# Tuning a nanobody against a ketosteroid isomerase-related protein

The target was a ketosteroid isomerase-related protein from Pontibacter: MTDETCQRQIIEAYIQAYNTFDVAGMVKDMHPDVVFENISDGMTNLKIQGISGFRTQAEQATEFFQEREQRIKSITFQDSVAEVEIDYEGTVAFELPNGMQAGDKVSMEGKSIFHFSGDKIIRLQDIS

The starting binder was this nanobody (VHH): EVQLVESGGGLVQPGGSLRLSCAASGFTFSKYFMSWVRQAPGKGLEWVATIDPDGKLKDYVDSVKGRFTISRDNAKKSLYLQMNSLRAEDTAVYYCARIIPVFGNRMYRGQGTLVTVSS

The two are predicted to dock like this:
């Protein structure tokens, strides 16, 4: 199995797990020391070190949506890094502080950068 | 209505300490990751620290590690930042931030509290 083939399978499995609210599947291929960063408008607003913290955030996130889907637009590989262009859609489960109401739809484009150490995700950056 | 109200800022000499507080209302505080972010005069926003819902997992920007401690009291719906060994470079408006856990994780913040570190 080539590095790119393995990395693609891991990314696709992660996104499939995300889309089906399967937090265990999302963390299956993560390194215990994984670092997650969220970057919005060029600024990191959340950084989590370690798989336990990531699992906690991922579990919390499932409560916010009735439906959610990340669709892969493209993946670009270089060495142990994969940049994934994503179309996102979701249906909000309850009123949010940003004014969204239950049943409201959200859609956006973004990017996820997966960094690999062997066959494990060691860093994940969500950029929008 | 969601509110985040920061307090505890002020003027302090280099090497001094301050404790910032953030009072949260209008949401289930104990379920959310919380962050402190800051904005120095004429600069963009900078992430400072994040704490998980249970208060057990804490992360800091390198420039404040060992000097700043983030903490929370879920019963009081409060977030804190203990700032020790303050430097002129720490001068900024500090904001308490709630992270909305959606793809692209959106940030909601209060009006901020000013910390000035000057001789």
């Amino acid at each position: 199995m080539t590095d790119e083939t393995c990395q693609r399978q891991i990314i696709e499995a992660y996104i499939q797990a995300y889309n089906t609210f399967d937090v265990a599947g999302m963390v299956k291929d993560m390194h215990p020391d994984v670092v997650f960063e969220n970057i919005s408008d060029g600024m990191t607003n959340l950084k989590i070190q370690g798989i336990s913290g990531f699992r906690t955030q991922a579990e919390q996130a499932t409560e916010f949506f009735q439906e959610r889907e990340q669709r892969i637009k493209s993946i670009t590989f270089q060495d142990s890094v994969a940049e994934v262009e994503i179309d996102y859609e979701g249906t909000v489960a309850f009123e949010l502080p940003n004014g969204m109401q239950a049943g409201d739809k959200v859609s956006m484009e973004g990017k996820s950068i997966f960094h690999f150490s062997g066959d494990k995700i060691i860093r994940l950056q969500d950029i929008s | 209505e969601v509110q985040l109200v920061e307090s505890g800022g002020g003027l302090v000499q280099p090497g001094g300490s301050l404790r910032l507080s953030c009072a949260a209302s209008g949401f289930t505080f104990s379920k959310y990751f919380m962050s402190w972010v800051r904005q120095a005069p004429g600069k963009g926003l900078e992430w400072v620290a994040t704490i998980d819902p249970d208060g057990k997992l804490k992360d800091y920007v390198d420039s404040v590690k060992g000097r700043f401690t983030i903490s929370r009291d879920n019963a009081k719906k409060s977030l804190y930042l203990q700032m020790n060994s303050l430097r002129a470079e720490d001068t900024a408006v500090y904001y308490c931030a709630r992270i909305i856990p959606v793809f692209g994780n959106r940030m909601y913040r209060g009006q901020g509290t000013l910390v000035t570190v000057s001789s």

Every structure and binding outcome described here was predicted by computer, and none was measured in an experiment. Residues are numbered sequentially along each chain, without an antibody numbering scheme.

The site on the target included strands spanning Asn38 to Gln49, a helical stretch from Ser52 to Phe64, and a loop around Pro97. Further strands supplied a mixed polar and nonpolar surface that included Tyr88, Met108 and Asp126. The nanobody met the site with its three binding loops, CDR1, CDR2 and CDR3, and with part of its framework. Each mutant was built on the running best, initially the starting design, and compared with it.

## 1. K31I

The first substitution replaced Lys31 in the binder's CDR1, whose side chain formed a salt bridge with target Glu63 and whose backbone hydrogen-bonded to target Gln60. Computed binding stayed about level, so the starting design remained the running best.

Isoleucine kept the backbone bond but lost the salt bridge, and binder Asn105 lost a hydrogen bond to target Asn38. The charge pair probably contributed little, as is common where water competes for both partners.

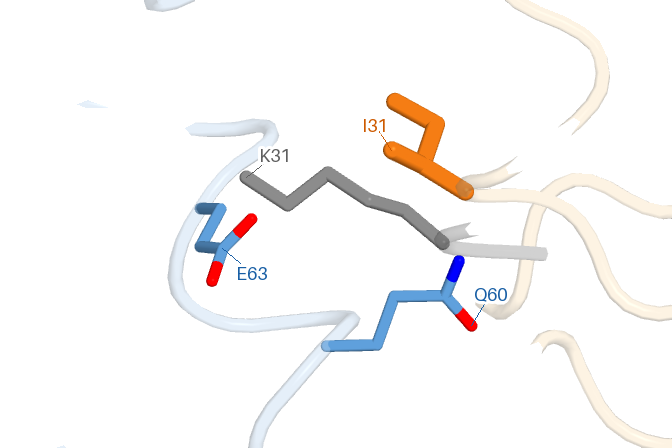
K31I beside target Gln60 and Glu63, with the old side chain in gray, the new one in orange and target residues in blue. Each close-up shows one of several predicted models, with close polar atoms joined by dashes; a bond that most other predictions lack is treated as absent in the text.

## 2. F103P

Phe103 in the binder's CDR3 rested against target Gln70, Ile86, Tyr88, Met108, Gly110 and Asp126. Changing it to proline left computed binding essentially unchanged, and the substitution was not kept.

Proline covered a smaller patch, target Phe65, Tyr88 and Met108, while binder Tyr108 gained contacts with target Pro97 and Asn98. Those gains, or a stiffer loop, may have offset the loss of the aromatic ring.

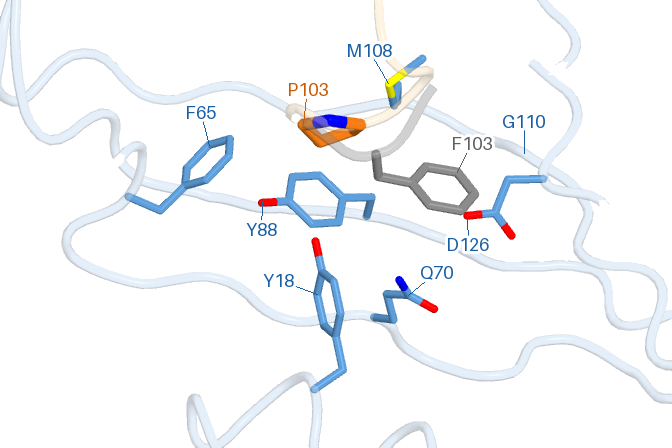
F103P with target residues including Phe65, Tyr88 and Met108.

## 3. L57T and F103W

This mutant put threonine at CDR2 Leu57, which only grazed target Ser52 and Gly53, and tryptophan at binder Phe103, on the target's Tyr88 surface. Computed binding hardly moved, and neither substitution was carried forward.

Thr57 had no lasting contact with the target. Trp103 kept the old ring's partners and added target Lys111. Elsewhere, binder Arg106 gained a salt bridge to target Asp41, while binder Asn105 lost its bond to target Asn38. The added contacts brought no net predicted benefit.

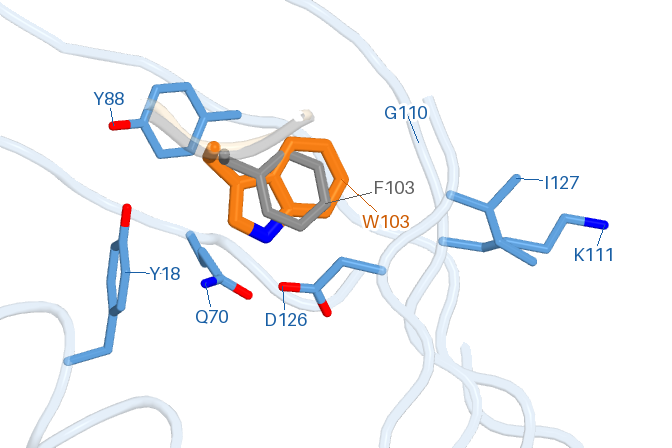
F103W with target residues including Tyr88, Lys111 and Asp126.

## 4. D59N

Asp59 in CDR2, which touched target Gln49 and hydrogen-bonded to its backbone, became asparagine. Computed binding held steady, and the running best kept its aspartate.

Asn59 made the same kinds of contact with target Lys47 instead, and several CDR3 contacts shifted. Exchanging one backbone partner for another on the same strand was plausibly an even trade.

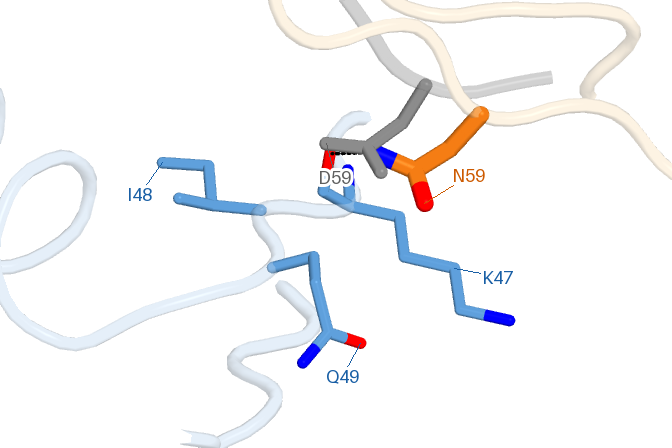
D59N beside target Lys47, Ile48 and Gln49.

## 5. F33H

Phe33 in CDR1 lay across target Leu46 and Ile48 on a strand and Thr56 and Gln57 on the helix. With histidine in its place, computed binding went down, and the mutant was set aside.

No reliable bound arrangement emerged, so its contacts could not be read. A smaller, more polar ring would probably be a poorer partner for the target's leucine and isoleucine.

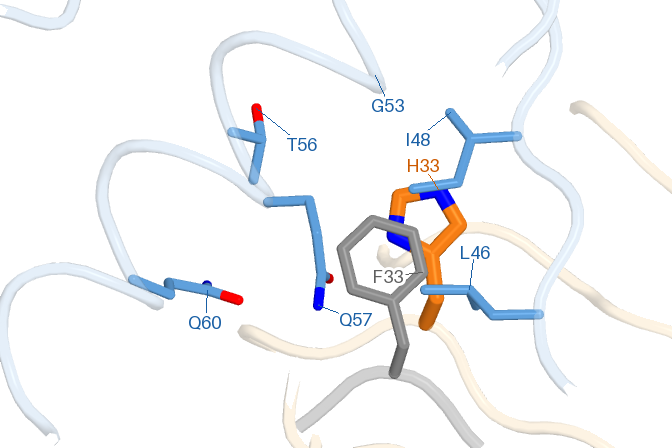
F33H with target residues including Leu46, Ile48, Thr56 and Gln57.

## 6. G104Q

Glutamine replaced CDR3 Gly104, whose backbone hydrogen-bonded to target Asn38. There was no real change in computed binding, so glycine stayed.

Gln104 preserved that bond, touched target Asp126 and Ser128, and hydrogen-bonded to the backbone of target Ile127. The position had room for a side chain, but the cost of ordering and dehydrating glutamine may have cancelled the gains.

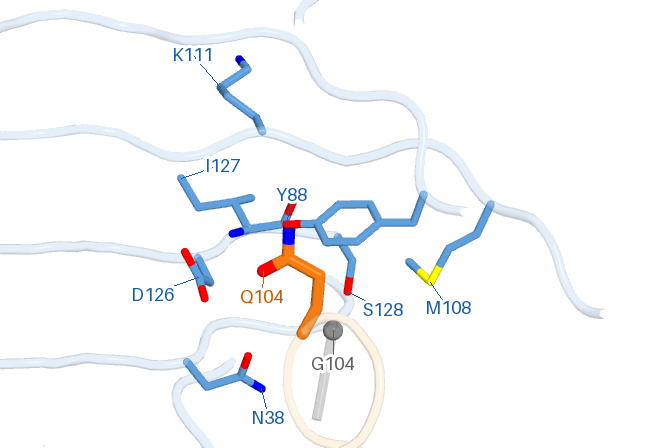
G104Q with target residues including Asn38, Asp126, Ile127 and Ser128.

## 7. F33S

Binder Phe33, spanning the target's Leu46 strand and Thr56 helix, was next changed to serine. Computed binding fell, leaving the running best as it was.

As with histidine, the nanobody could not be placed on the target with confidence. Both results suggested that this position needed a substantial nonpolar surface, which serine lacks.

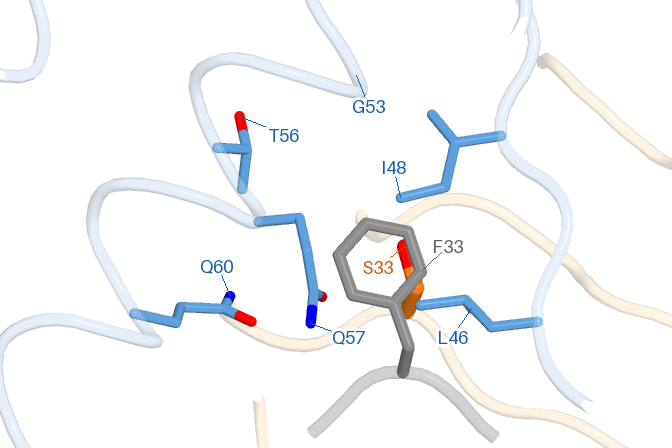
F33S with target residues including Leu46, Ile48, Thr56 and Gln57.

## 8. I100V and R106L

Two CDR3 residues changed together. Ile100, which leaned on target Phe64, became valine, and Arg106, in only faint contact with target Met108, became leucine. Computed binding went up, and this mutant became the running best.

Val100 touched target Pro97 as well as Phe64, and Leu106 met target Asn98. Binder Tyr32 traded its contact with target Phe64 for a hydrogen bond to Glu63, and framework Trp47 gained a backbone bond to target Thr44. The shorter side chains may have let CDR3 settle against the Pro97 loop, though neither substitution could be credited alone.

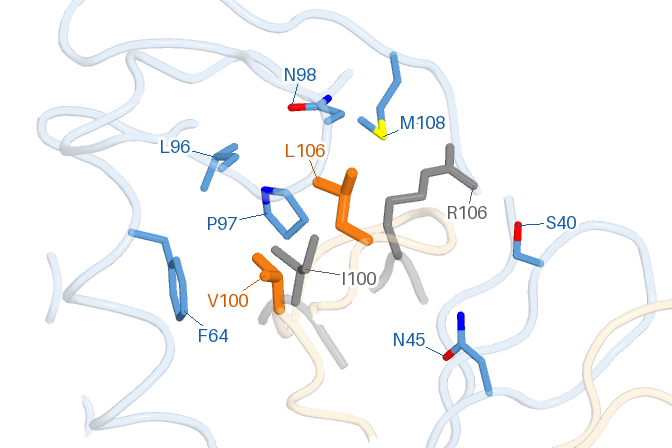
I100V and R106L with target residues including Phe64, Pro97, Asn98 and Met108.

## 9. F103R and G104L

In the new running best, binder Phe103 still occupied the target's Tyr88 surface, and the backbone of binder Gly104 bonded to target Asn38, Asn45 and Ser128. They became arginine and leucine, respectively. Computed binding came out about the same, and the pair was not adopted.

Arg103 formed a salt bridge with target Asp126 and hydrogen bonds to target residues including Gln70, Ser112 and Ser128. Leu104 touched target Met108 but lost glycine's backbone bonds. The new polar network may simply have balanced those losses and the cost of burying a charge.

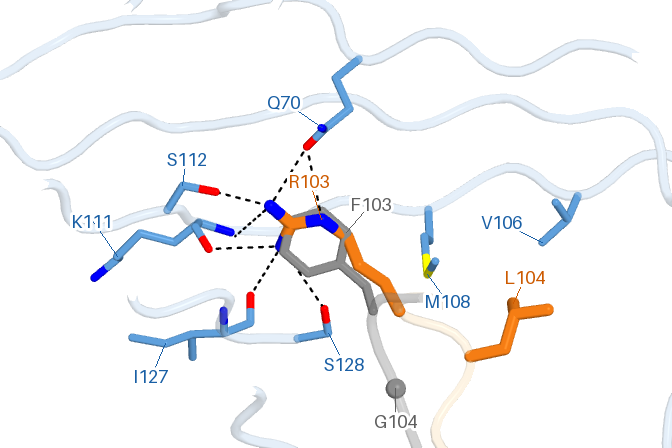
F103R and G104L with target residues including Gln70, Met108, Ser112 and Ser128.

## 10. F33W

Tryptophan replaced binder Phe33, which now sat against target Gly53, Thr56, Gln57 and Gln60. Computed binding dropped sharply, and phenylalanine was retained.

Trp33 reached target Leu46 and Ile48 and kept Gly53 and Gln57, but gave up Thr56 and Gln60. Binder Pro53 also left target Thr56, and the recently gained bonds from binder Tyr32 and Trp47 disappeared, although some earlier contacts returned. The larger ring may have displaced its neighbors. Together with histidine and serine, it pointed to a need for the right size as well as nonpolar character.

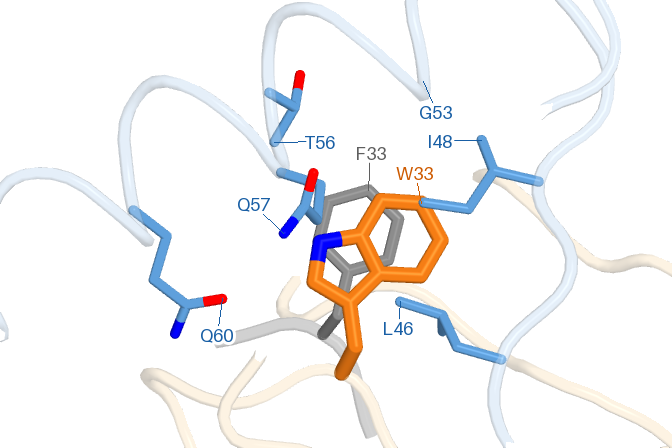
F33W with target Leu46, Ile48, Gly53, Thr56, Gln57 and Gln60.

## 11. V100D

Binder Val100, in contact with target Phe64 and Pro97, was changed to aspartate. Computed binding rose, and Asp100 joined Leu106 in the running best.

Aspartate touched only Phe64, and the nanobody shifted on the target. Binder Val2, Leu45 and Pro101 gained contacts with target Pro97, Met43 and Gln60, respectively, while binder Tyr32 and Trp47 lost hydrogen bonds. Asp100 formed no salt bridge with the target, and its own contacts did not explain the gain, which may have come from the altered seating.

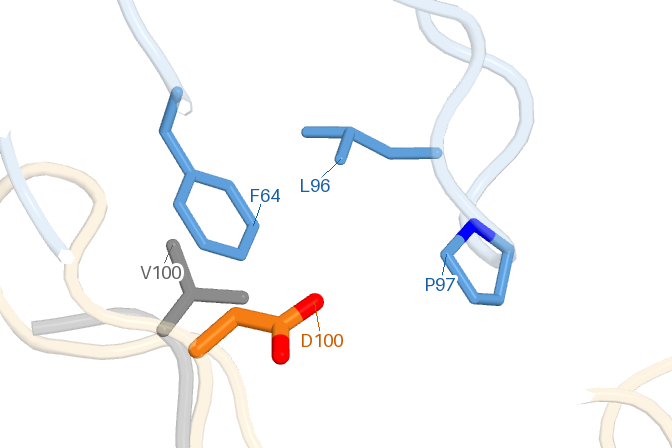
V100D beside target Phe64, Leu96 and Pro97.

## 12. Y108L

Tyr108, at the end of the binder's CDR3, lay against target Pro97 and Asn98. Substituting leucine sent computed binding far down, so tyrosine stayed.

Leu108 made no persistent contact with the target, and binder Val2 also lost touch with Pro97. Aromatic rings stack well against proline, and the shorter, branched leucine probably lacked the reach and flat face to hold this edge of the interface.

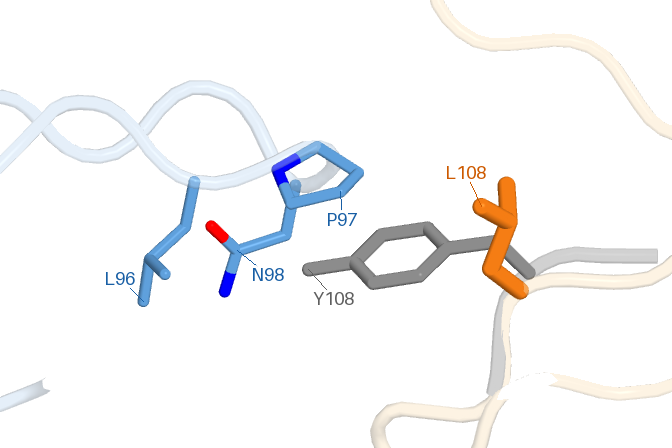
Y108L beside target Leu96, Pro97 and Asn98.

## 13. N105G

This substitution removed the side chain of CDR3 Asn105, which touched target Asn38 and Asn45 and hydrogen-bonded to the latter. Computed binding went up, and Gly105 was carried forward.

Glycine only brushed target Asn38, Ser40 and Asn45, and some other CDR3 contacts were lost. However, binder Ser35 and Thr50 gained hydrogen bonds to the target backbone at Asn45 and Lys47, and framework Val37 met target Met43. Less bulk, or greater backbone freedom, may have let the body of the nanobody fit more closely along that strand.

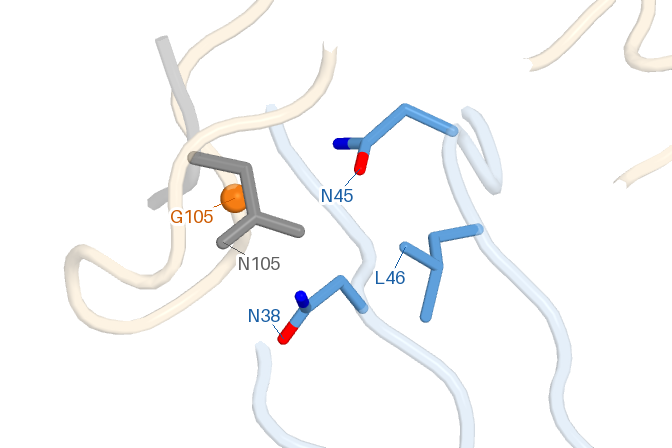
N105G beside target Asn38, Asn45 and Leu46.

## 14. V102G and F103I

Binder Val102, lightly touching target Phe65 and Met108, became glycine. Its neighbor Phe103, which covered the target's Tyr88 surface and bonded through its backbone to target Ser128, became isoleucine. A large fall in computed binding followed, and both were discarded.

Gly102 just skimmed Phe65, and Ile103 reached only target Phe65, Tyr88 and Met108. Binder Gly104 lost its backbone bonds to target Ile39 and Asn45. Proline had earlier covered the same small patch without penalty, so a reduced footprint seemed an incomplete explanation. Another glycine near Gly104 and Gly105 may have made the loop too flexible, but the two substitutions' effects could not be separated.

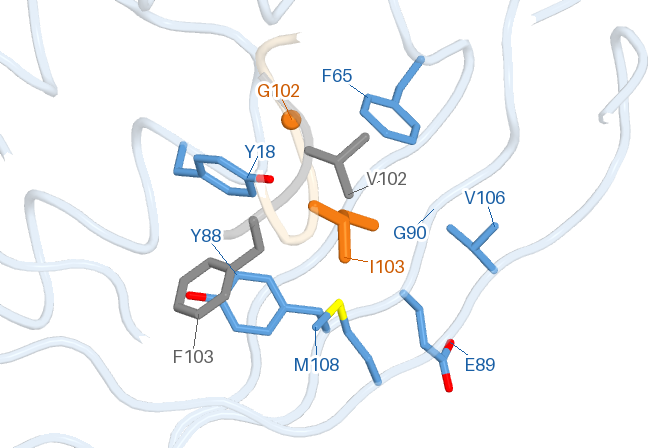
V102G and F103I with target residues including Phe65, Tyr88 and Met108.

## 15. S35W and G105T

Tryptophan replaced binder Ser35, which hydrogen-bonded to the backbone of target Asn45, and threonine replaced binder Gly105, in slight contact with target Asn38, Ser40 and Asn45. Computed binding went down steeply, and the running best was unchanged.

The prediction gave no dependable placement for this mutant. Both substitutions added bulk near target Asn45, so crowding was a plausible cause, and either or both could have been responsible.

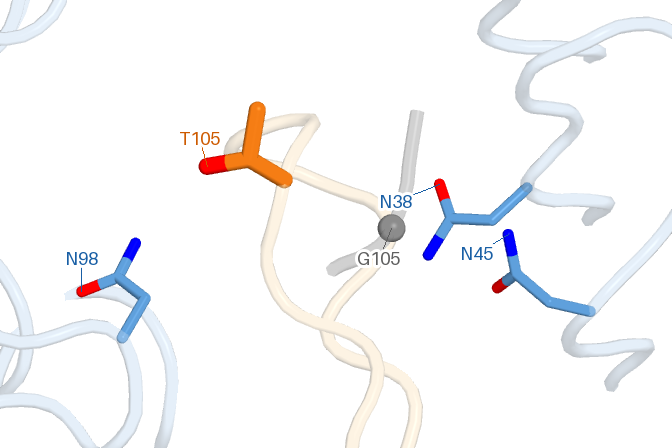
G105T, with the mutant overlaid on the earlier design's pose, beside target Asn38, Asn45 and Asn98.

## The resulting design

The best design overall was mutant 13, which differed from the start by I100D, N105G and R106L. Its computed binding was far higher than the starting design's, and its interface was predicted with confidence.

Its sequence was: EVQLVESGGGLVQPGGSLRLSCAASGFTFSKYFMSWVRQAPGKGLEWVATIDPDGKLKDYVDSVKGRFTISRDNAKKSLYLQMNSLRAEDTAVYYCARIDPVFGGLMYRGQGTLVTVSS

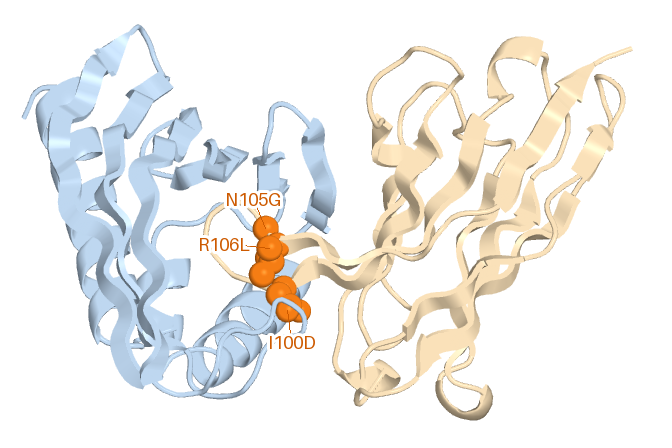
The whole final complex, with the target in pale blue, the binder in pale orange and the side chains that differ from the start as orange spheres.

## What this target wants from a binder

The predictions favored aromatic side chains at two binder positions. Phe33 bridged the target's Leu46 strand and Thr56 helix, where histidine, serine and tryptophan all did worse. Tyr108 covered target Pro97 and Asn98, a role leucine did not fill.

Along target Met43 to Lys47, they favored a close fit, with binder Ser35 and Thr50 bonding to the target backbone and framework Val37, Leu45 and Trp47 supplying nonpolar contact. Glycine was preferred at binder position 105 and aspartate at 100, both apparently through effects on the wider interface. Leucine at 106 was part of an improvement but was never tested alone.

Binder position 103 made broad contact with the target's Tyr88 surface, yet mutants carrying proline, tryptophan or arginine there held level. So did those with changes at binder positions 31, 57, 59 and 104, showing that extra contacts did not automatically raise computed binding. The changes to avoid, according to the predictions, were altering the size or polarity of binder Phe33, removing the ring of Tyr108, pairing V102G with F103I, and adding bulk at positions 35 and 105 together.